Designing a nanobody against an archaeal Hsp20 protein

The target is an Hsp20 family protein from Candidatus Bathyarchaeota archaeon.

Target sequence: MKEPEPLIDIFQNGDNIMVVAELKGFRKENIKARVEKRRLVLSANAHGRSYHKILSLPKAVVPESMRMAYKNGVVEIILKKAIEAKAIKELAG

Starting nanobody, numbered sequentially: DVQLVESGGGLVQPGGSLRLSCAASGRAFSSLTMGWFRQAPGKEREFVVAILSSGTTWDAVSLEGRFTISRDNAKNTVYLQINSLRPEDTAVYYCASANRKDEFGISPPRTYDYWGQGTLVTVSS

Predicted starting complex, target first:
């Protein structure tokens, strides 16, 4: 690759998963993210630079819940965890 | 500016629990995002958990929820509860703060503005 792989971190809490990626040199509108099953596809394009990464998510998520923020070269993507398995376990317990 | 002082580190046995404290002095504690990081010998500093001014928390997925952050704005103090301690949790634990206002305000280590000097946690085997 032409440059070092961007640092990517995955965080969670009770309801959500957040993916944080350092993607300096892009505009928010040129950064795309989508979820396929338990995979997050993150891509960005600008001025002869392109980035494409597929990330495995640790938990099932609701794709329609995706929200993205981009500030100071850092993209933050938040996804709501799918509640089906958790809710069934809690009710059954 | 903000000064952060960690305490509560020490030697613990595997499977044990420990509560770290971080006392903050300075202005606007209740509006800060507070975080805990750790650095094991020979490794890079890594994110553990954060709590936003809203009270929303975020933790590193790799740590399996064994780390819980809380804050007490009346005492200007943030806490880290560590459960089911393992030898690989041996590290210097750092308290840090970030002056981020958005709801997504979890940031990589390089965006935290103020850092404590750290408190050592040793988990003996």
């Amino acid at each position: 690759m032409k440059e070092p792989e961007p640092l990517i971190d995955i965080f969670q809490n009770g309801d959500n998963i957040m993916v944080v990626a350092e993607l300096k040199g892009f505009r928010k509108e040129n950064i795309k993210a989508r979820v396929e099953k338990r995979r997050l596809v993150l891509s960005a394009n600008a001025h002869g630079r392109s980035y494409h990464k597929i990330l495995s998510l640790p938990k099932a998520v609701v794709p329609e819940s995706m929200r993205m923020a981009y500030k100071n070269g850092v993209v933050e993507i938040i996804l709501k965890k799918a509640i089906e398995a958790k809710a069934i376990k809690e009710l059954a317990g | 500016d903000v000064q952060l002082v960690e305490s509560g580190g020490g030697l613990v046995q595997p499977g044990g629990s420990l509560r770290l404290s971080c006392a903050a002095s300075g202005r606007a504690f209740s509006s800060l995002t507070m975080g805990w990081f750790r650095q094991a010998p020979g490794k890079e500093r890594e994110f553990v958990v954060a709590i936003l001014s809203s009270g929303t928390t975020w933790d590193a997925v790799s740590l399996e929820g064994r780390f819980t952050i809380s804050r007490d704005n009346a005492k200007n103090t943030v806490y880290l509860q560590i459960n089911s301690l393992r030898p690989e949790d041996t590290a210097v634990y750092y308290c840090a703060s970030a002056n981020r206002k958005d709801e997504f305000g979890i940031s990589p280590p390089r965006t935290y503005d103020y850092w404590g000097q750290g408190t050592l946690v040793t988990v003996s085997s």

Every structure and verdict on binding here comes from a computed prediction of the interface, not from measurement.

What does S107→D/R110→K do to the starting nanobody, the first baseline? In its CDR3 loop, S107 has no steady contact, while R110 forms a salt bridge with target E22. The pair is expected to hurt. No reliable pose emerges, though the added negative charge may sit poorly near the target's acidic residues.

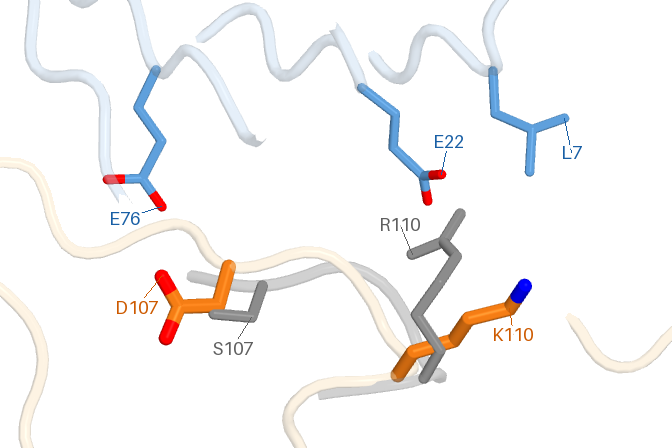
S107→D/R110→K laid onto the baseline pose, with old side chains gray, new ones orange and target L7, E22 and E76 blue. Dashes in these pictures mark polar contacts in a single prediction; the discussion ignores those that don't recur across predictions.

How does T57→S/F104→W fare? The backbone of T57, in CDR2, hydrogen-bonds to target N13, and F104, in CDR3, lies against target M18, R67, A69, E76 and I78. The predicted chance of binding hardly moves, so the baseline stays. Serine keeps the backbone bond, and tryptophan covers much the same patch, trading target I78 for M68.

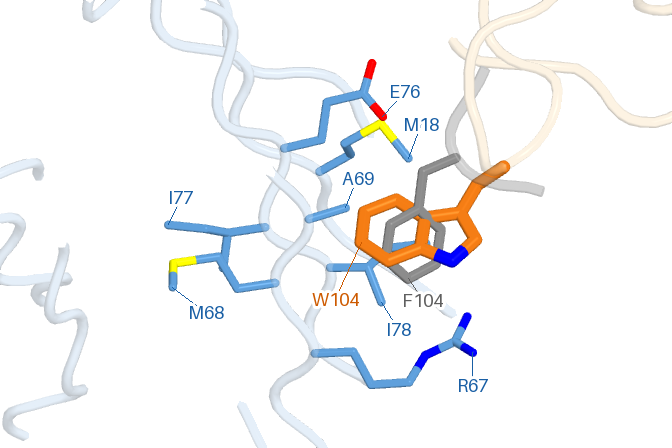
F104→W with target M18, R67, M68, A69, E76 and I78.

What about two valines, D59→V/F104→V? D59, in CDR2, rests on target Q12 and bonds with it backbone to backbone, while F104 covers the patch around target A69. By the model, this variant is less likely to bind. Its placement is uncertain; valine may be too small to replace the ring, but either mutation could be responsible.

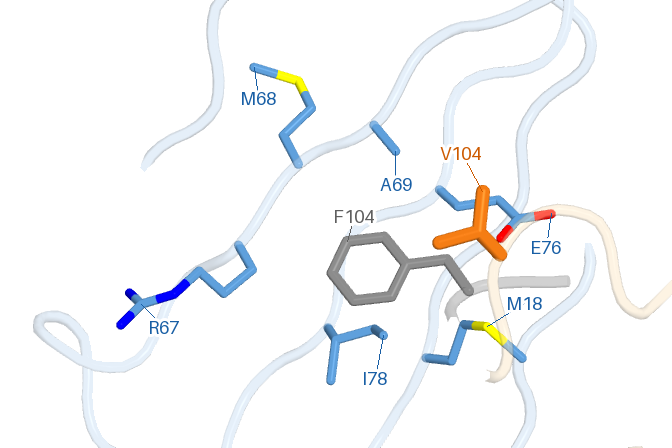
F104→V with target M18, R67, A69, E76 and I78.

What follows from W58→P/R110→S? W58, in CDR2, spreads across target F11, Q12, N13, N16, I17, M18 and I78, and R110 pairs with target E22. The change is expected to hurt, and yields no dependable pose. Proline removes a broad aromatic surface and may also distort the neighbouring backbone.

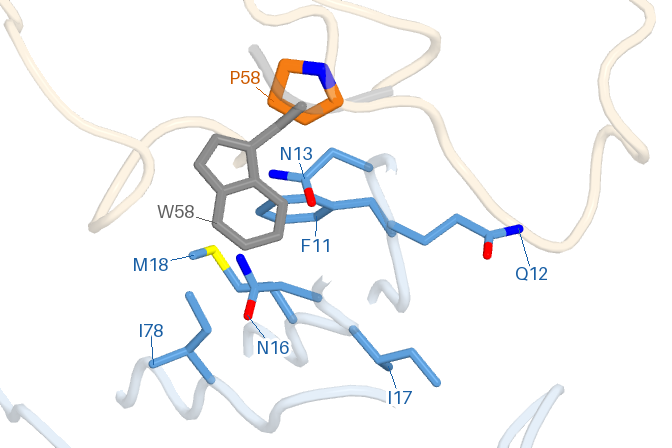
W58→P with target F11, Q12, N13 and M18.

What happens with P108→I/R110→K? In CDR3, P108 touches target V20, and R110 has its bridge to target E22. The model finds this variant more likely to bind, and it becomes the baseline. I108 meets target V74, while K110 makes no lasting contact. Binder A60 gains target F11, and binder E103 gains target M18 and a salt bridge to R67. Replacing the rigid proline may let the loop settle differently, though neither mutation is tested alone.

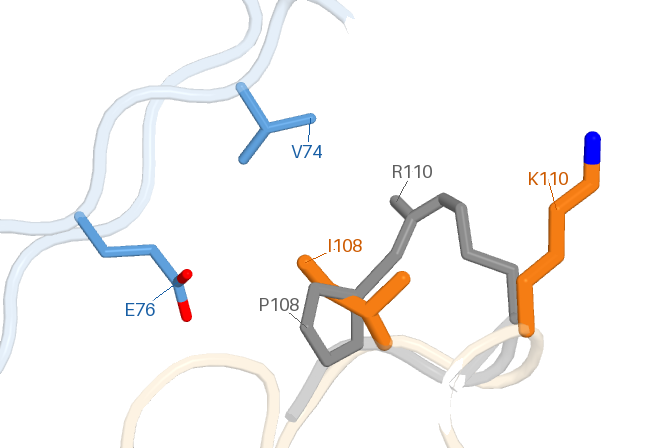
P108→I/R110→K with target V74 and E76, the old binder laid onto the new pose.

Does side-chain branching matter in I106→L/I108→L? These CDR3 isoleucines touch target M18 and V74, respectively. Binding becomes less likely, by the model. Neither leucine holds a steady contact, and binder F104 loses target R67 and M68, suggesting that shape matters here as well as hydrophobicity.

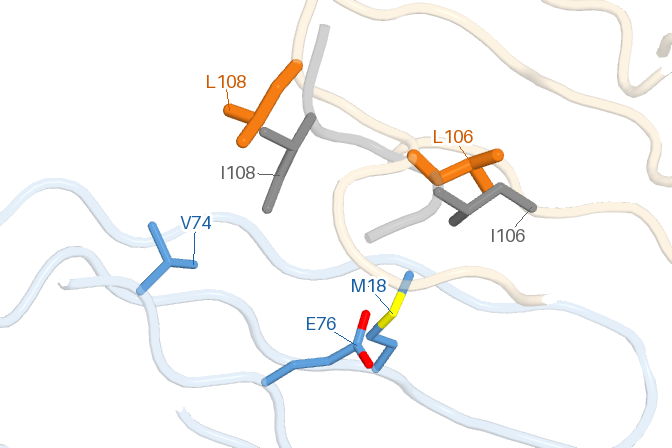
I106→L/I108→L with target M18, V74 and E76.

How does the model judge E103→L/I108→L? E103 lies against target M18 and I78 and pairs with R67, while I108 touches target V74. The variant is far less likely to bind, by the model. There is no trustworthy pose to inspect, but leucine cannot form the salt bridge, a plausible cost.

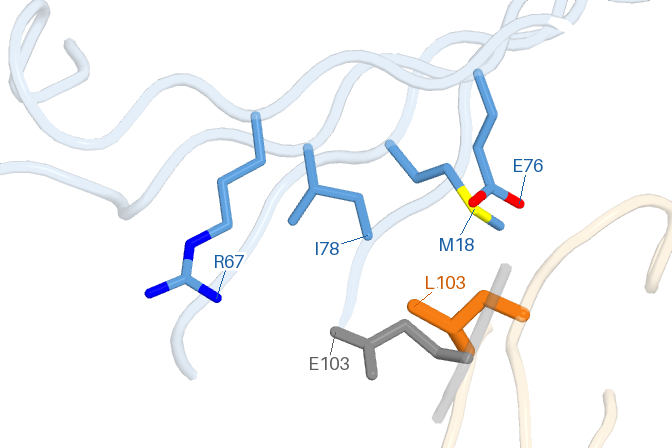
E103→L with target M18, R67, E76 and I78.

What comes of D59→S/G105→K? Both residues hydrogen-bond through their backbones, D59 to target Q12 and G105, in CDR3, to target E76. These mutations are expected to hurt. S59 keeps its bond and adds another, but K105 loses its own and only grazes target V74. Binder E103 and F104 both lose target R67, so the loop may need glycine's small size or flexibility.

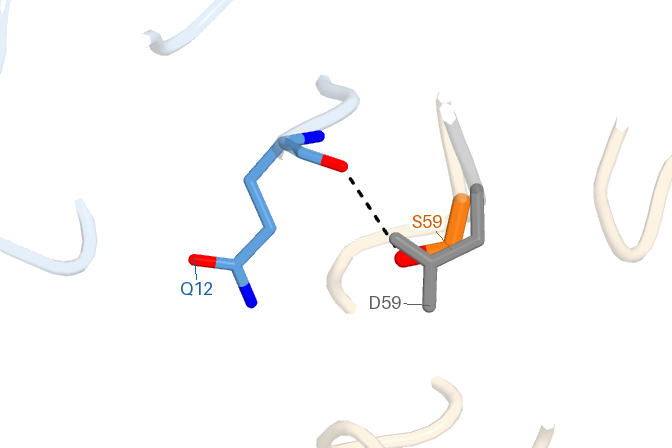
D59→S with target Q12.

What if the mutations are E103→L/I106→L? Both residues touch target M18, and E103 also reaches target I78 and R67. The model rates binding less likely. L103 keeps only M18, L106 has no stable partner, and binder F104 loses target R67, M68 and I78. The original pair may help hold that ring in place.

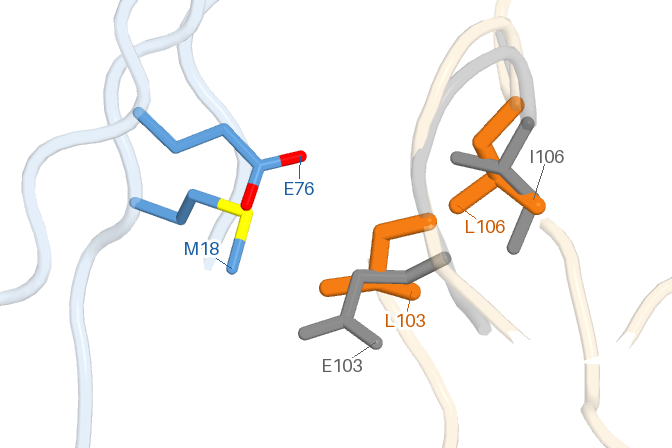
E103→L/I106→L with target M18 and E76, the old binder laid onto the new pose.

Where does T56→D/Y112→W lead? T56, in CDR2, just brushes target N13, and Y112, in CDR3, has no regular contact. The pair is expected to help and is carried forward. D56 rests against target N13 and hydrogen-bonds to it, while binder T57 loses its bond there. Aspartate is a good partner for an amide, which may explain the gain, although W112, still without steady contact, could contribute indirectly.

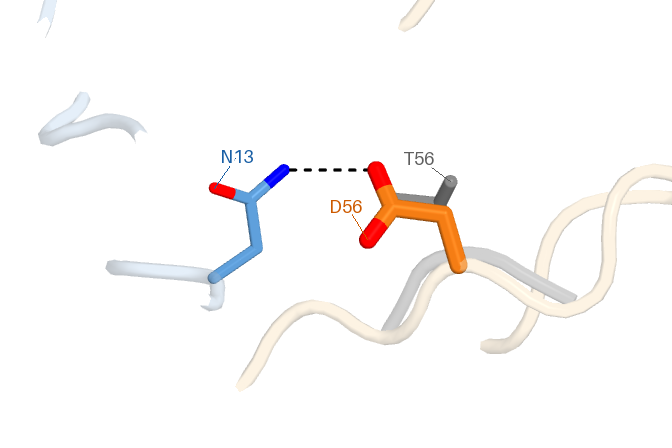
T56→D with target N13.

How does D59→E/F104→I compare with this baseline? D59 bonds to the backbone of target Q12, and F104 now covers target R67, M68, A69, E76 and I78. Binding is far less likely, by the model. E59 preserves the bond, but I104 only skims target A69, E76 and I78, and binder E103 loses target M18 and I78. A branched side chain probably cannot cover this patch as a flat ring does.

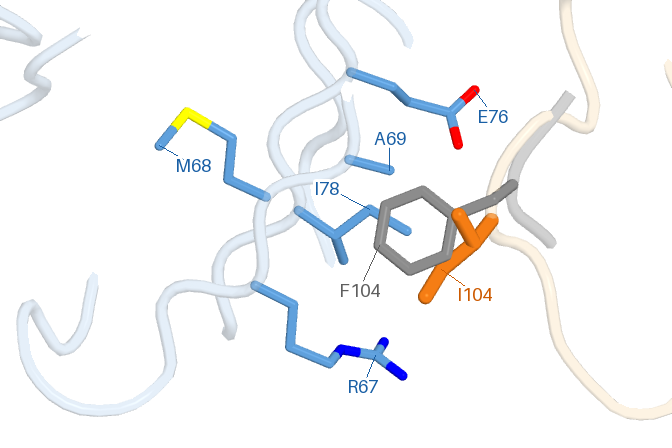
F104→I with target R67, M68, A69, E76 and I78.

And F104→M/I108→S? F104 sits on that same patch, and I108 on target V74. This variant is expected to hurt. Methionine retains only target E76 and I78, and serine finds no steady partner, so reduced nonpolar contact is a likely cause.

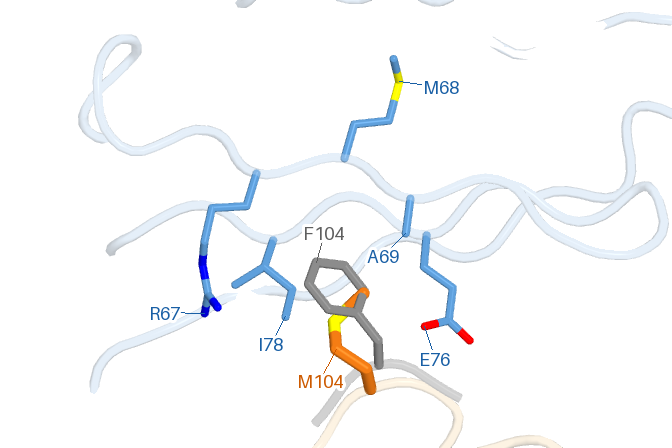
F104→M with target R67, M68, A69, E76 and I78.

What is the effect of F104→M/S107→R? F104 covers the patch around target A69, and in this baseline S107 leans on target F11. The model makes this variant much less likely to bind. It cannot be placed with confidence; a bulky, charged arginine may crowd the interface, compounding the loss of the ring.

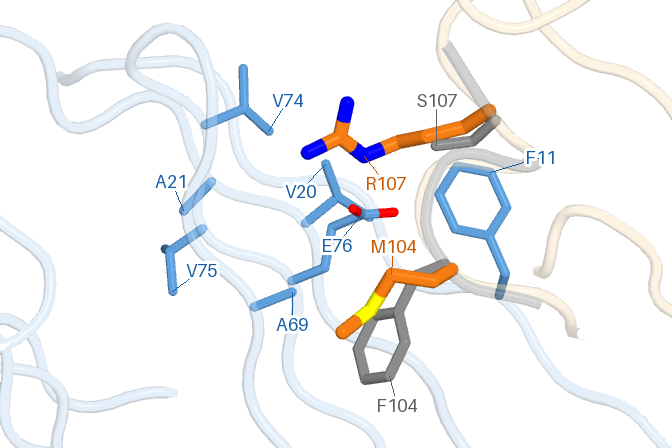
F104→M/S107→R laid onto the baseline pose, with target F11, V20, A69, V74 and E76.

What do the longer side chains of D59→E/S107→Q bring? D59 bonds to target Q12, and S107 touches target F11. Together the mutations are expected to hurt. E59 keeps the bond, but the pose shifts and the Q107 backbone bonds to target E76. Binder A60 and V61 lose target F11 as binder I108 gains it, perhaps because glutamine needs more room than serine.

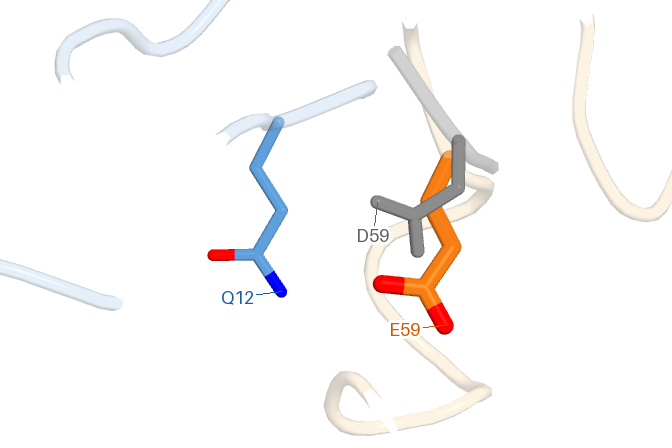
D59→E with target Q12.

How does F104→W/I108→L turn out? F104 lies on target R67, M68, A69, E76 and I78, and I108 on target V74. This variant is more likely to bind, by the model, and becomes the baseline. W104 covers the same residues, L108 lightly touches target V20, V74 and E76, and binder V61 regains target P58. The contacts do not clearly explain the gain. Both mutations appeared earlier in variants that brought no improvement, so context seems to matter.

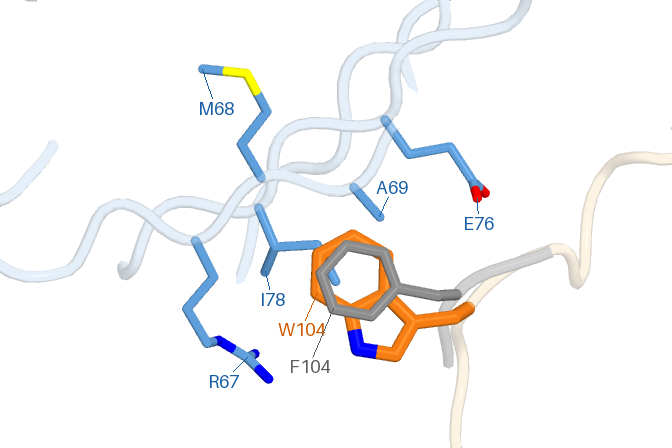
F104→W with target R67, M68, A69, E76 and I78.

What does G105→E/S107→N change? The G105 backbone bonds to target E76, and S107 rests on target F11. The pair is expected to hurt badly. Both contacts survive, but E105 places a negative charge beside target E76, making repulsion a likely reason.

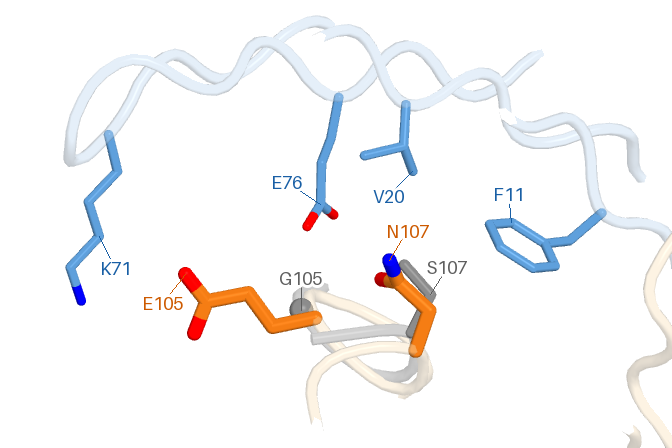
G105→E/S107→N with target F11, V20, K71 and E76.

What about W58→T/W104→Y? W58 contacts target F11, Q12, N13, N16 and M18, while W104 covers the patch around target A69. By the model, binding becomes far less likely. No convincing pose results. Tyrosine is still aromatic, so losing the ring at 58 may be the larger cost, but the effects cannot be separated.

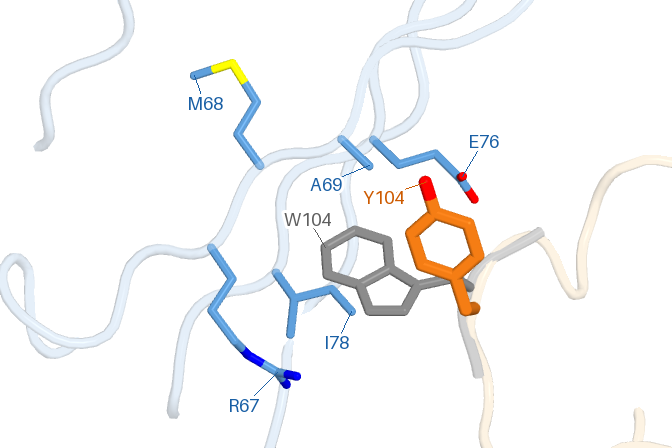
W104→Y laid onto the baseline pose, with target R67, M68, A69, E76 and I78.

How does T57→Q/D59→T perform? T57 grazes target Q12 and N13, and D59 bonds to the Q12 backbone. The variant is about as likely to bind, by the model, and is not kept. Q57 remains peripheral and T59 keeps the bond, as suits a contact made through the main chain.

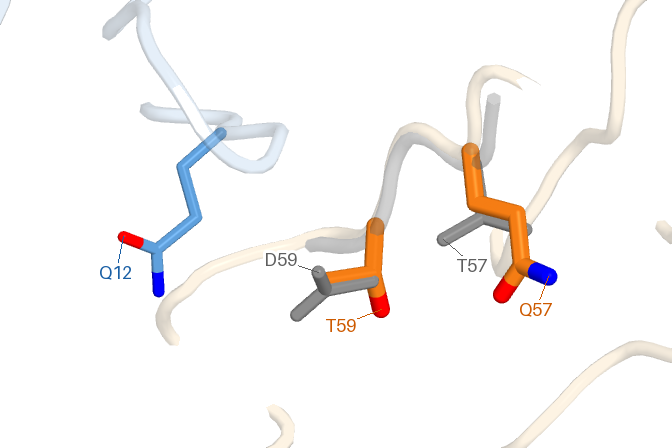
T57→Q/D59→T with target Q12.

The best design overall carries T56→D/F104→W/P108→L/R110→K/Y112→W. By the model it is far more likely to bind than the start, although confidence in its predicted interface is only moderate.

Final sequence: DVQLVESGGGLVQPGGSLRLSCAASGRAFSSLTMGWFRQAPGKEREFVVAILSSGDTWDAVSLEGRFTISRDNAKNTVYLQINSLRPEDTAVYYCASANRKDEWGISLPKTWDYWGQGTLVTVSS

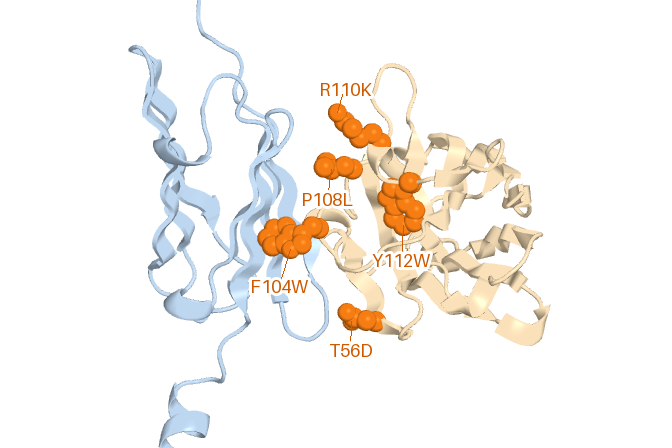
The final complex, with the target pale blue, the binder pale orange and side chains that differ from the start as orange spheres.

The predictions favor a binder with two aromatic anchors: W58 on the target surface around F11, N13 and M18, and tryptophan or phenylalanine at 104 over target R67, M68, A69, E76 and I78. Around the first, binder D56 hydrogen-bonds to target N13, the backbones of binder 59 and 61 pair with target Q12 and I10, and framework residues F47, A60 and V61 gather on target F11. Around the second, the favored loop has glutamate at 103 for target R67, glycine at 105, isoleucine at 106 for target M18, a small serine at 107 and a hydrophobic residue at 108.

Binder positions 57 and 59 tolerate some change, and the salt bridge to target E22 appears dispensable. The predictions disfavor removing either ring, putting leucine at 103 or 106, enlarging 105 or 107, and adding negative charge beside target E76. Since every variant carries paired mutations, these preferences for single positions remain inferences.